Q: What surface does this nanobody cover on its target, sporulation initiation phosphotransferase F from the Rhizobium/Agrobacterium group?

Target: MHEAGLTVLVVEDEPIIRFTLTDVLEEAGYTVLEASNVLEAVAIIGKVHTISAVVTDIDMPGGLSGIDLVHMLDTCQQHISVIVTSGGHAPDTLHLPADARFFSKPYHFDDIFFALRAGFAAKAKSASRKRLSRSGG

Starting nanobody: QVQLQESGGGLVQPGGSLRLSCAASGSNIRDYVMGWYRQAPGKQRELVAAILSSGRAFYADSVKGRFTISRDNAKNTVYLQMNSLKPEDTAVYYCTAWSLSRQLSYWGQGTQVTVSS

The predicted pose of the binder on its target:
């Protein structure tokens, strides 16, 4: 299946939410990896090089926040599509990278699916533009 | 808007069994992820088991193969069958409901489970 080659990392400290997101994404055909905090997420990203997208909550406790993760991905792992969720924050109060997609809780899982597909479409379009630029030279 | 009431806790010997029930009111649990957390004295609250509306279930590693979560949407009730109980299972057990659409949790008042000889 075409979704079977796509790996999504879910970063969420609340286990019931993490399980639910994992189940819903797996039913949609994704391979899902899970982290309960930013440090676990960073370790997985460093070990698993096939991650195509990260869905992360930014309202996680600890020394590193989900915002720190988003900026690390924007700096070091630009091929990874990033989806951010938050309870109670507005997107203009967060200094998110321009290509990160943001959803306030409560959100519908269809929003996550559309964001994932949109991220993959943007990557495909960017790859095509880069190829045309090289060949036109 | 959902109220949860646990029952079925008590004192049981190691190796014994208990069945916890959680009756919900105020809303139908059909659209909720139902779960059980537990908290032992001096420890953090931990997820024990959860069950989706589809019937798919999650279990903590410490209880896999011993505990079974189930739901009866017609009775608006979720159950936790606990077999092969160990002293380490001693805790207050809390029923929870997580709203998929609102992403908010609701909690019962808890029921004590004590496993000792």
């Amino acid at each position: 299946m075409h979704e079977a080659g796509l790996t999504v990392l879910v970063v969420e400290d609340e286990p019931i939410i993490r399980f639910t997101l994992t189940d819903v994404l797996e039913e949609a055909g994704y391979t899902v990896l899970e982290a309960s905090n930013v440090l676990e997420a960073v370790a997985i990203i460093g070990k698993v090089h096939t991650i195509s997208a990260v869905v992360t909550d930014i309202d996680m406790p600890g020394g590193l926040s989900g915002i720190d993760l988003v900026h690390m991905l924007d700096t070091c792992q630009q091929h990874i599509s990033v989806i951010v969720t938050s309870g109670g924050h507005a997107p203009d109060t967060l200094h998110l990278p321009a290509d990160a997609r943001f959803f306030s809780k409560p959100y519908h899982f269809d929003d996550i699916f559309f964001a994932l597909r949109a991220g993959f479409a943007a990557k495909a379009k960017s790859a095509s533009r880069k190829r045309l630029s090289r060949s036109g030279g | 808007q959902v109220q949860l009431q646990e029952s079925g806790g008590g004192l049981v010997q190691p190796g014994g069994s208990l069945r916890l029930s959680c009756a919900a009111s105020g809303s139908n649990i059909r659209d909720y992820v139902m779960g059980w957390y537990r908290q032992a004295p001096g420890k953090q609250r931990e997820l024990v088991a959860a069950i989706l509306s589809s019937g798919r279930a999650f279990y903590a590693d410490s209880v896999k193969g011993r505990f079974t979560i189930s739901r009866d949407n017609a009775k608006n009730t979720v159950y936790l069958q606990m077999n092969s109980l160990k002293p380490e299972d001693t805790a207050v057990y809390y029923c929870t409901a997580w709203s998929l659409s609102r992403q908010l949790s609701y909690w019962g008042q808890g029921t004590q489970v004590t496993v000792s000889s």

A: Mainly a helix bearing Ile16, Ile17, Phe19, Thr20 and Asp23, plus the nearby Tyr107 and Phe109. Structures and binding outcomes here are all computed, not measured. Numbering runs sequentially along each chain, with no antibody scheme.

Q: The first round changes binder Leu52 to Val and Arg56 to Lys. What happens?

A: In CDR2, Leu52 touches target Phe19, Thr20 and Asp23, while Arg56 forms a salt bridge with Asp23. Predicted affinity is about unchanged, so the parent sequence, the best so far, stays. Valine keeps only Asp23, while lysine pairs with both Asp23 and Glu26, perhaps offsetting that loss.

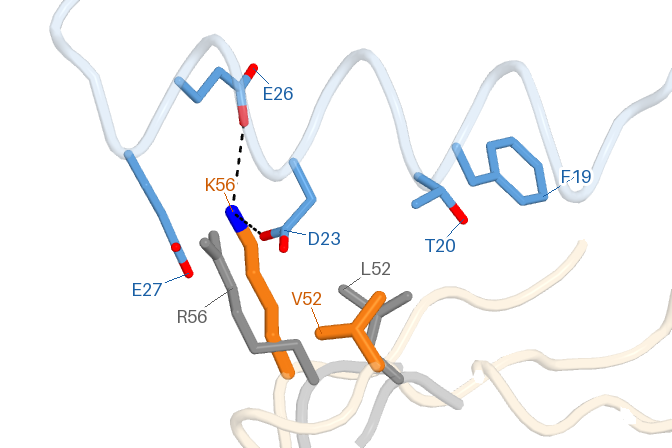
Leu52 to Val and Arg56 to Lys, old side chains gray and new orange, with target Phe19, Thr20, Asp23 and Glu26 in blue. In every panel, a dashed line is a polar contact in that particular model; the text counts only contacts that most of the models share.

Q: What about Ala50 to Val with Ser101 to Leu?

A: Ala50 grazes target Ile16 and Phe19, and Ser101 in CDR3 grazes Pro106. The calculation disfavors the pair. No reliable pose emerges; either larger side chain might crowd the interface.

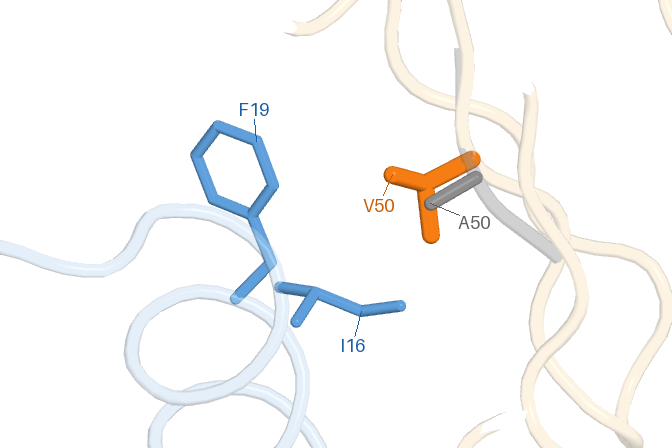
Ala50 to Val beside target Ile16 and Phe19.

Q: And Trp98 to Tyr with Leu100 to Val, both in CDR3?

A: Trp98 rests on target Ile16, Ile17 and Thr20, and Leu100 on Thr20 and Phe109. This is a far better predicted binder and becomes the parent sequence. Tyrosine keeps tryptophan's partners, and valine keeps Phe109. Binder Tyr37 gains a hydrogen bond to the Ile16 backbone, while Leu52 leaves Thr20. Smaller side chains may let the surfaces settle together, though neither edit is isolated here.

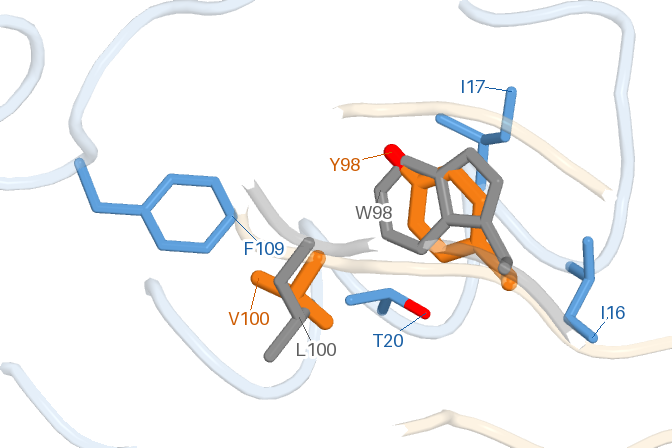
Trp98 to Tyr and Leu100 to Val, with target Ile16, Ile17, Thr20 and Phe109.

Q: How about Gly35 to Thr and Leu52 to Arg?

A: Gly35 in CDR1 just brushes target Ile16, and Leu52 lies against Phe19 and Asp23. Predicted affinity is much lower. Without a dependable structure, crowding at either site is only a guess.

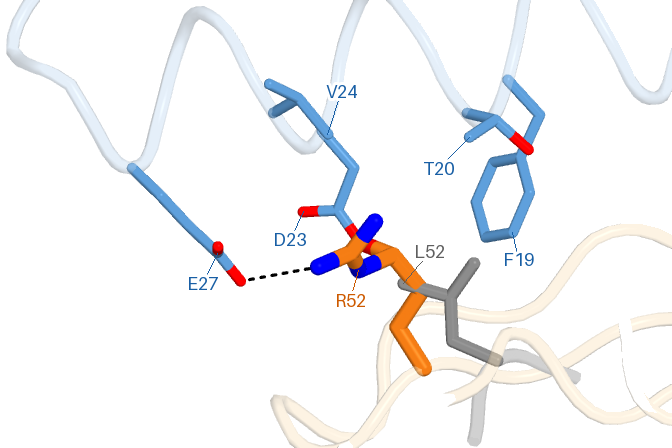
Leu52 to Arg near target Phe19, Asp23 and Glu27.

Q: What comes of Phe58 to Tyr with Tyr98 to Lys?

A: Phe58 contacts target Phe19, and Tyr98 covers Ile16, Ile17 and Thr20. The edits are expected to hurt badly. Tyr58 still meets Phe19, but Lys98 retains only Ile16, and binder Tyr37 loses its backbone hydrogen bond. Despite new contacts elsewhere in CDR3, a charged chain probably suits this greasy patch poorly.

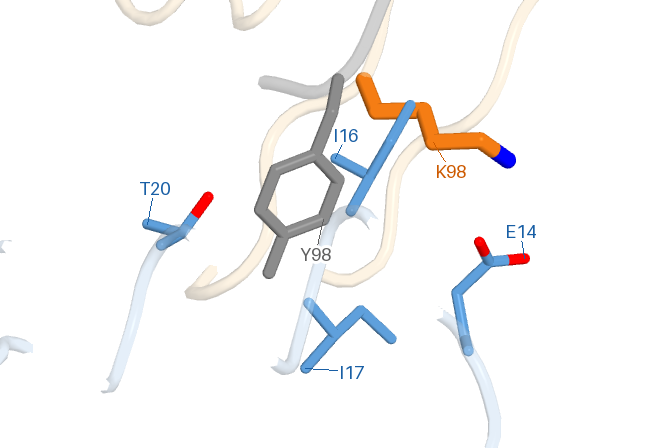
Tyr98 to Lys beside target Glu14, Ile16, Ile17 and Thr20.

Q: And Tyr98 to Arg with Ser105 to Thr?

A: Tyr98 sits on that same patch, while binder Ser105 scarcely reaches target Ile16. The result is a far poorer predicted binder. Its placement is uncertain, but losing the ring is a plausible cause.

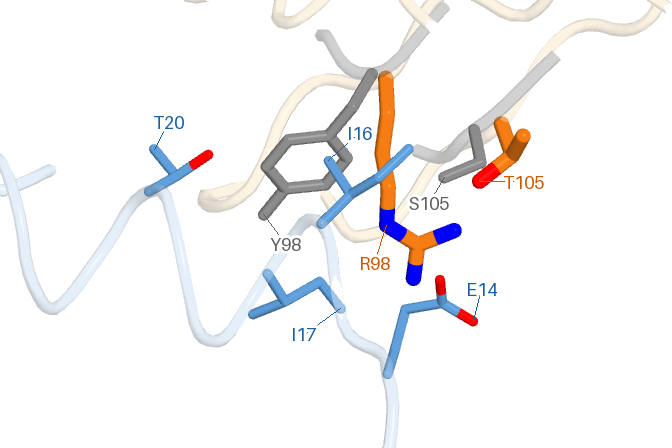
Tyr98 to Arg and Ser105 to Thr near target Glu14, Ile16, Ile17 and Thr20.

Q: What if Arg56 to Tyr accompanies Tyr98 to Arg?

A: In the parent sequence, Arg56 pairs with target Asp23 and Glu26, and Tyr98 covers the isoleucines. The calculation strongly disfavors this round and yields no trustworthy pose. Tyrosine cannot form salt bridges, which may compound the change at 98.

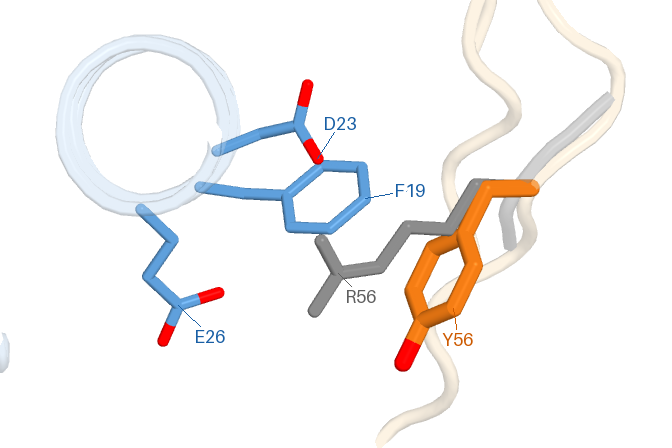
Arg56 to Tyr, overlaid on the earlier design's pose, with target Phe19, Asp23 and Glu26.

Q: How does Phe58 to Tyr fare with Tyr98 to Ala?

A: Phe58 leans on target Phe19, and Tyr98 on Ile16, Ile17 and Thr20. Predicted affinity falls sharply. The binder cannot be placed reliably; alanine presumably leaves the isoleucines uncovered.

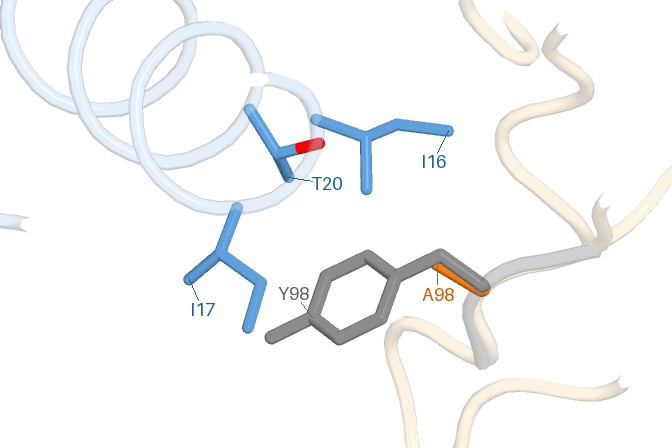
Tyr98 to Ala, overlaid on the earlier design's pose, with target Ile16, Ile17 and Thr20.

Q: And Leu52 to Val with Phe58 to Val?

A: Both old residues touch target Phe19, and Leu52 also meets Asp23. The calculation favors the pair, which joins the parent sequence. The valines preserve those contacts, and binder Val33 now reaches Phe19. Compact side chains may accommodate that ring better, though the credit cannot be divided.

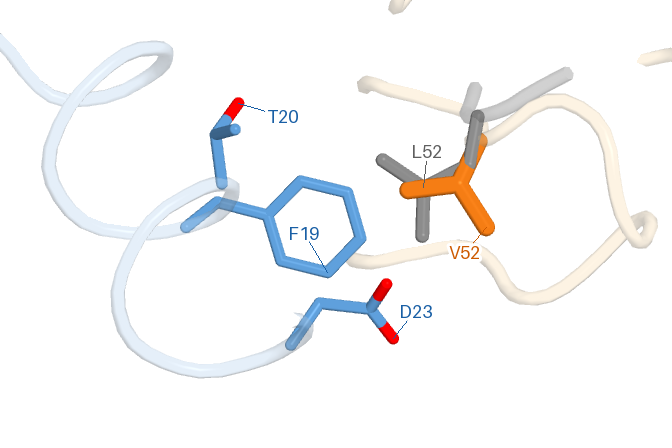
Leu52 to Val beside target Phe19, Thr20 and Asp23.

Q: What about Val33 to Phe and Arg56 to Lys?

A: Val33 in CDR1 nestles among target Ile16, Phe19 and Thr20, while Arg56 bridges to Asp23 and Glu26. This makes a much poorer predicted binder, with no convincing pose. Lysine keeps the charge, so the bulky phenylalanine is the likelier cause.

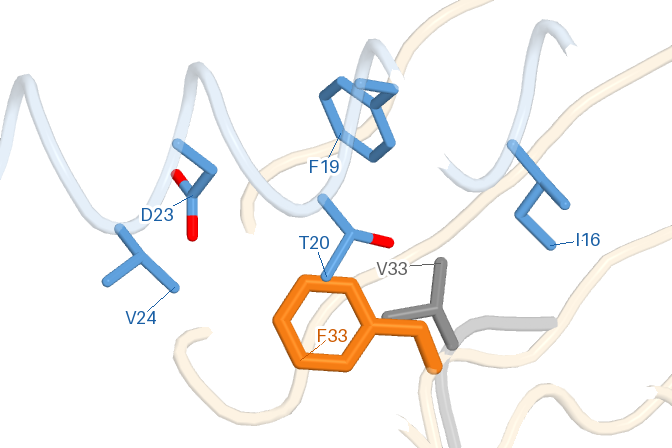
Val33 to Phe among target Ile16, Phe19 and Thr20.

Q: And Arg56 to Ser with Tyr98 to His?

A: Arg56 holds the target's acidic pair, and Tyr98 its isoleucines and Thr20. These edits are expected to hurt greatly. New contacts are unclear, but serine gives up the charge, and histidine offers a smaller, more polar ring.

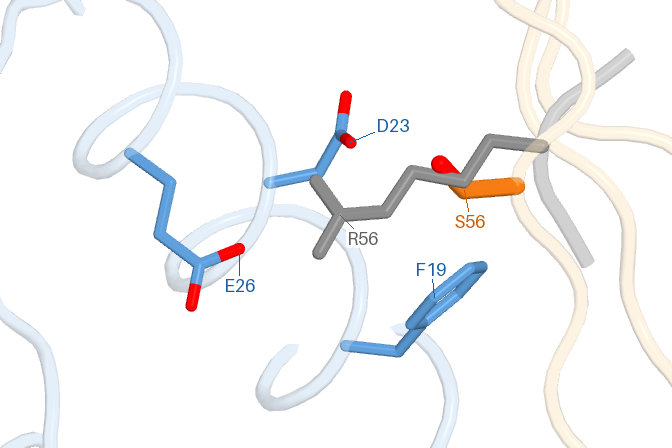
Arg56 to Ser near target Phe19, Asp23 and Glu26.

Q: What follows from Val52 to Leu with Tyr98 to Arg?

A: Val52 touches target Phe19 and Asp23, and Tyr98 the isoleucine patch. Predicted affinity is far lower, and the pose is unresolved. Every round with Arg98 fares this way, which suggests arginine is responsible, although it never appears alone.

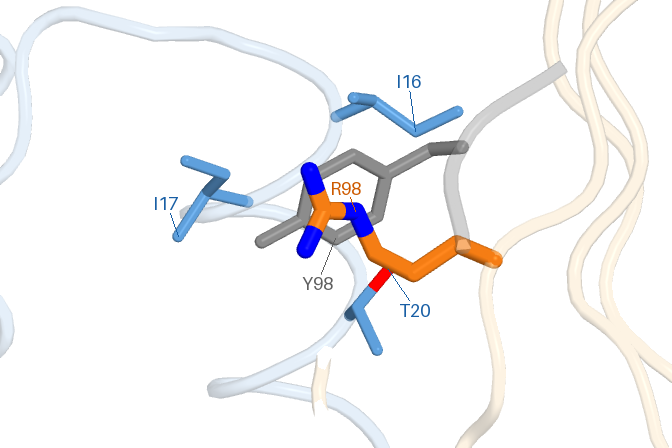
Tyr98 to Arg beside target Ile16, Ile17 and Thr20.

Q: How about Val33 to Thr with Arg56 to Lys?

A: Val33 contacts target Ile16, Phe19 and Thr20, and Arg56 pairs with Asp23 and Glu26. The edits are expected to help, and both enter the parent sequence. Thr33 stays against Ile16 and hydrogen-bonds to Thr20, while Lys56 keeps the salt bridges and adds contact with Phe19. Threonine supplies a hydroxyl at about valine's size, which may suit Thr20, but either edit could contribute.

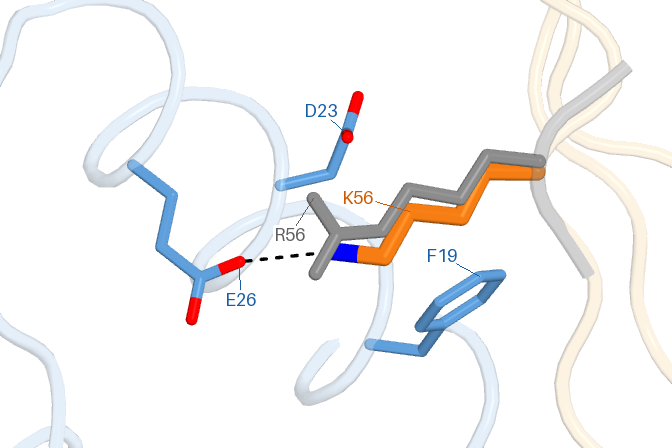
Arg56 to Lys with target Phe19, Asp23 and Glu26.

Q: And Val52 to Ser with Tyr98 to Lys?

A: Val52 meets target Phe19 and Asp23, and Tyr98 spans Ile16, Ile17 and Thr20. The variant is heavily disfavored by the calculation. Serine adds a hydrogen bond to Asp23, but lysine trades Ile17 and Thr20 for Glu14, and binder Gln103 loses target Tyr107. Removing the ring probably outweighs the new bond.

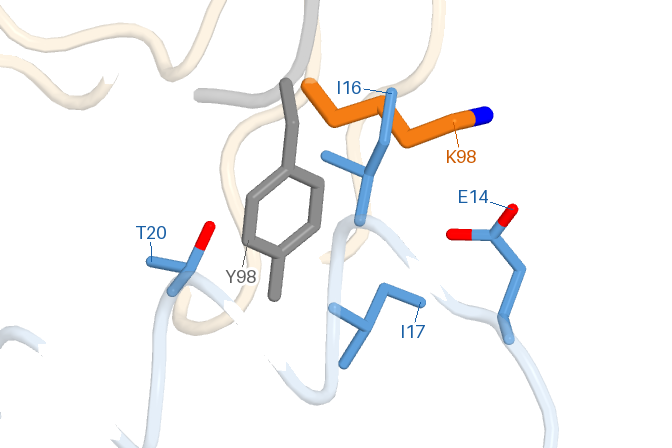
Tyr98 to Lys near target Glu14, Ile16, Ile17 and Thr20.

Q: What of Asn28 to Thr with Tyr98 to Trp?

A: Asn28 in CDR1 makes no lasting contact, while Tyr98 covers target Ile16, Ile17 and Thr20. Predicted affinity is lower. Thr28 remains uninvolved and tryptophan touches the same patch, but binder Tyr37 no longer nestles against target Glu14. The larger ring may shift the fit.

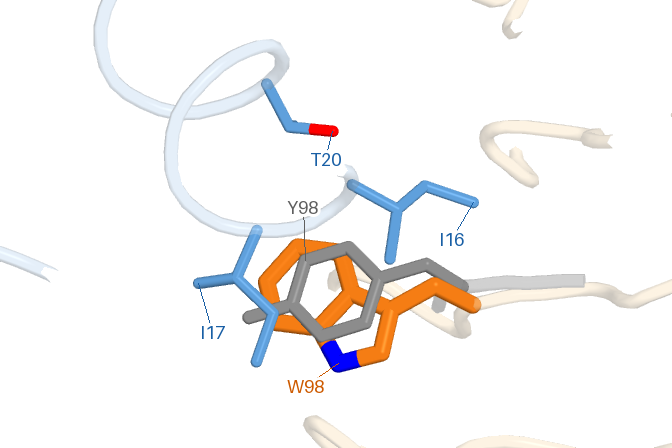
Tyr98 to Trp beside target Ile16, Ile17 and Thr20.

Q: Which design comes out best?

A: The one carrying Thr33, Val52, Lys56, Val58, Tyr98 and Val100. It is a far better predicted binder than the start, with a confidently modelled interface.

Final nanobody: QVQLQESGGGLVQPGGSLRLSCAASGSNIRDYTMGWYRQAPGKQRELVAAIVSSGKAVYADSVKGRFTISRDNAKNTVYLQMNSLKPEDTAVYYCTAYSVSRQLSYWGQGTQVTVSS

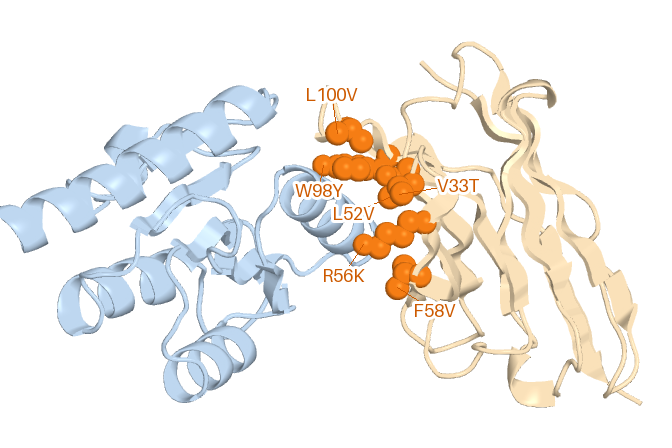
The final complex, target pale blue and binder pale orange, with side chains that differ from the start as orange spheres.

Q: So what does this target want from a binder?

A: The predictions favor tyrosine at binder position 98 over target Ile16, Ile17 and Thr20, with valine at 100 against Phe109. They favor compact residues at 50, 52 and 58 around Phe19, threonine at 33 beside Thr20, and a positive charge at 56 facing Asp23 and Glu26. Binder Tyr37 and Gln103, never edited, supply hydrogen bonds. Because edits come in pairs, individual preferences are inferred, but the calculation argues against extra bulk at 33, 35 or 50, a neutral residue at 56, and above all a charged or small residue at 98.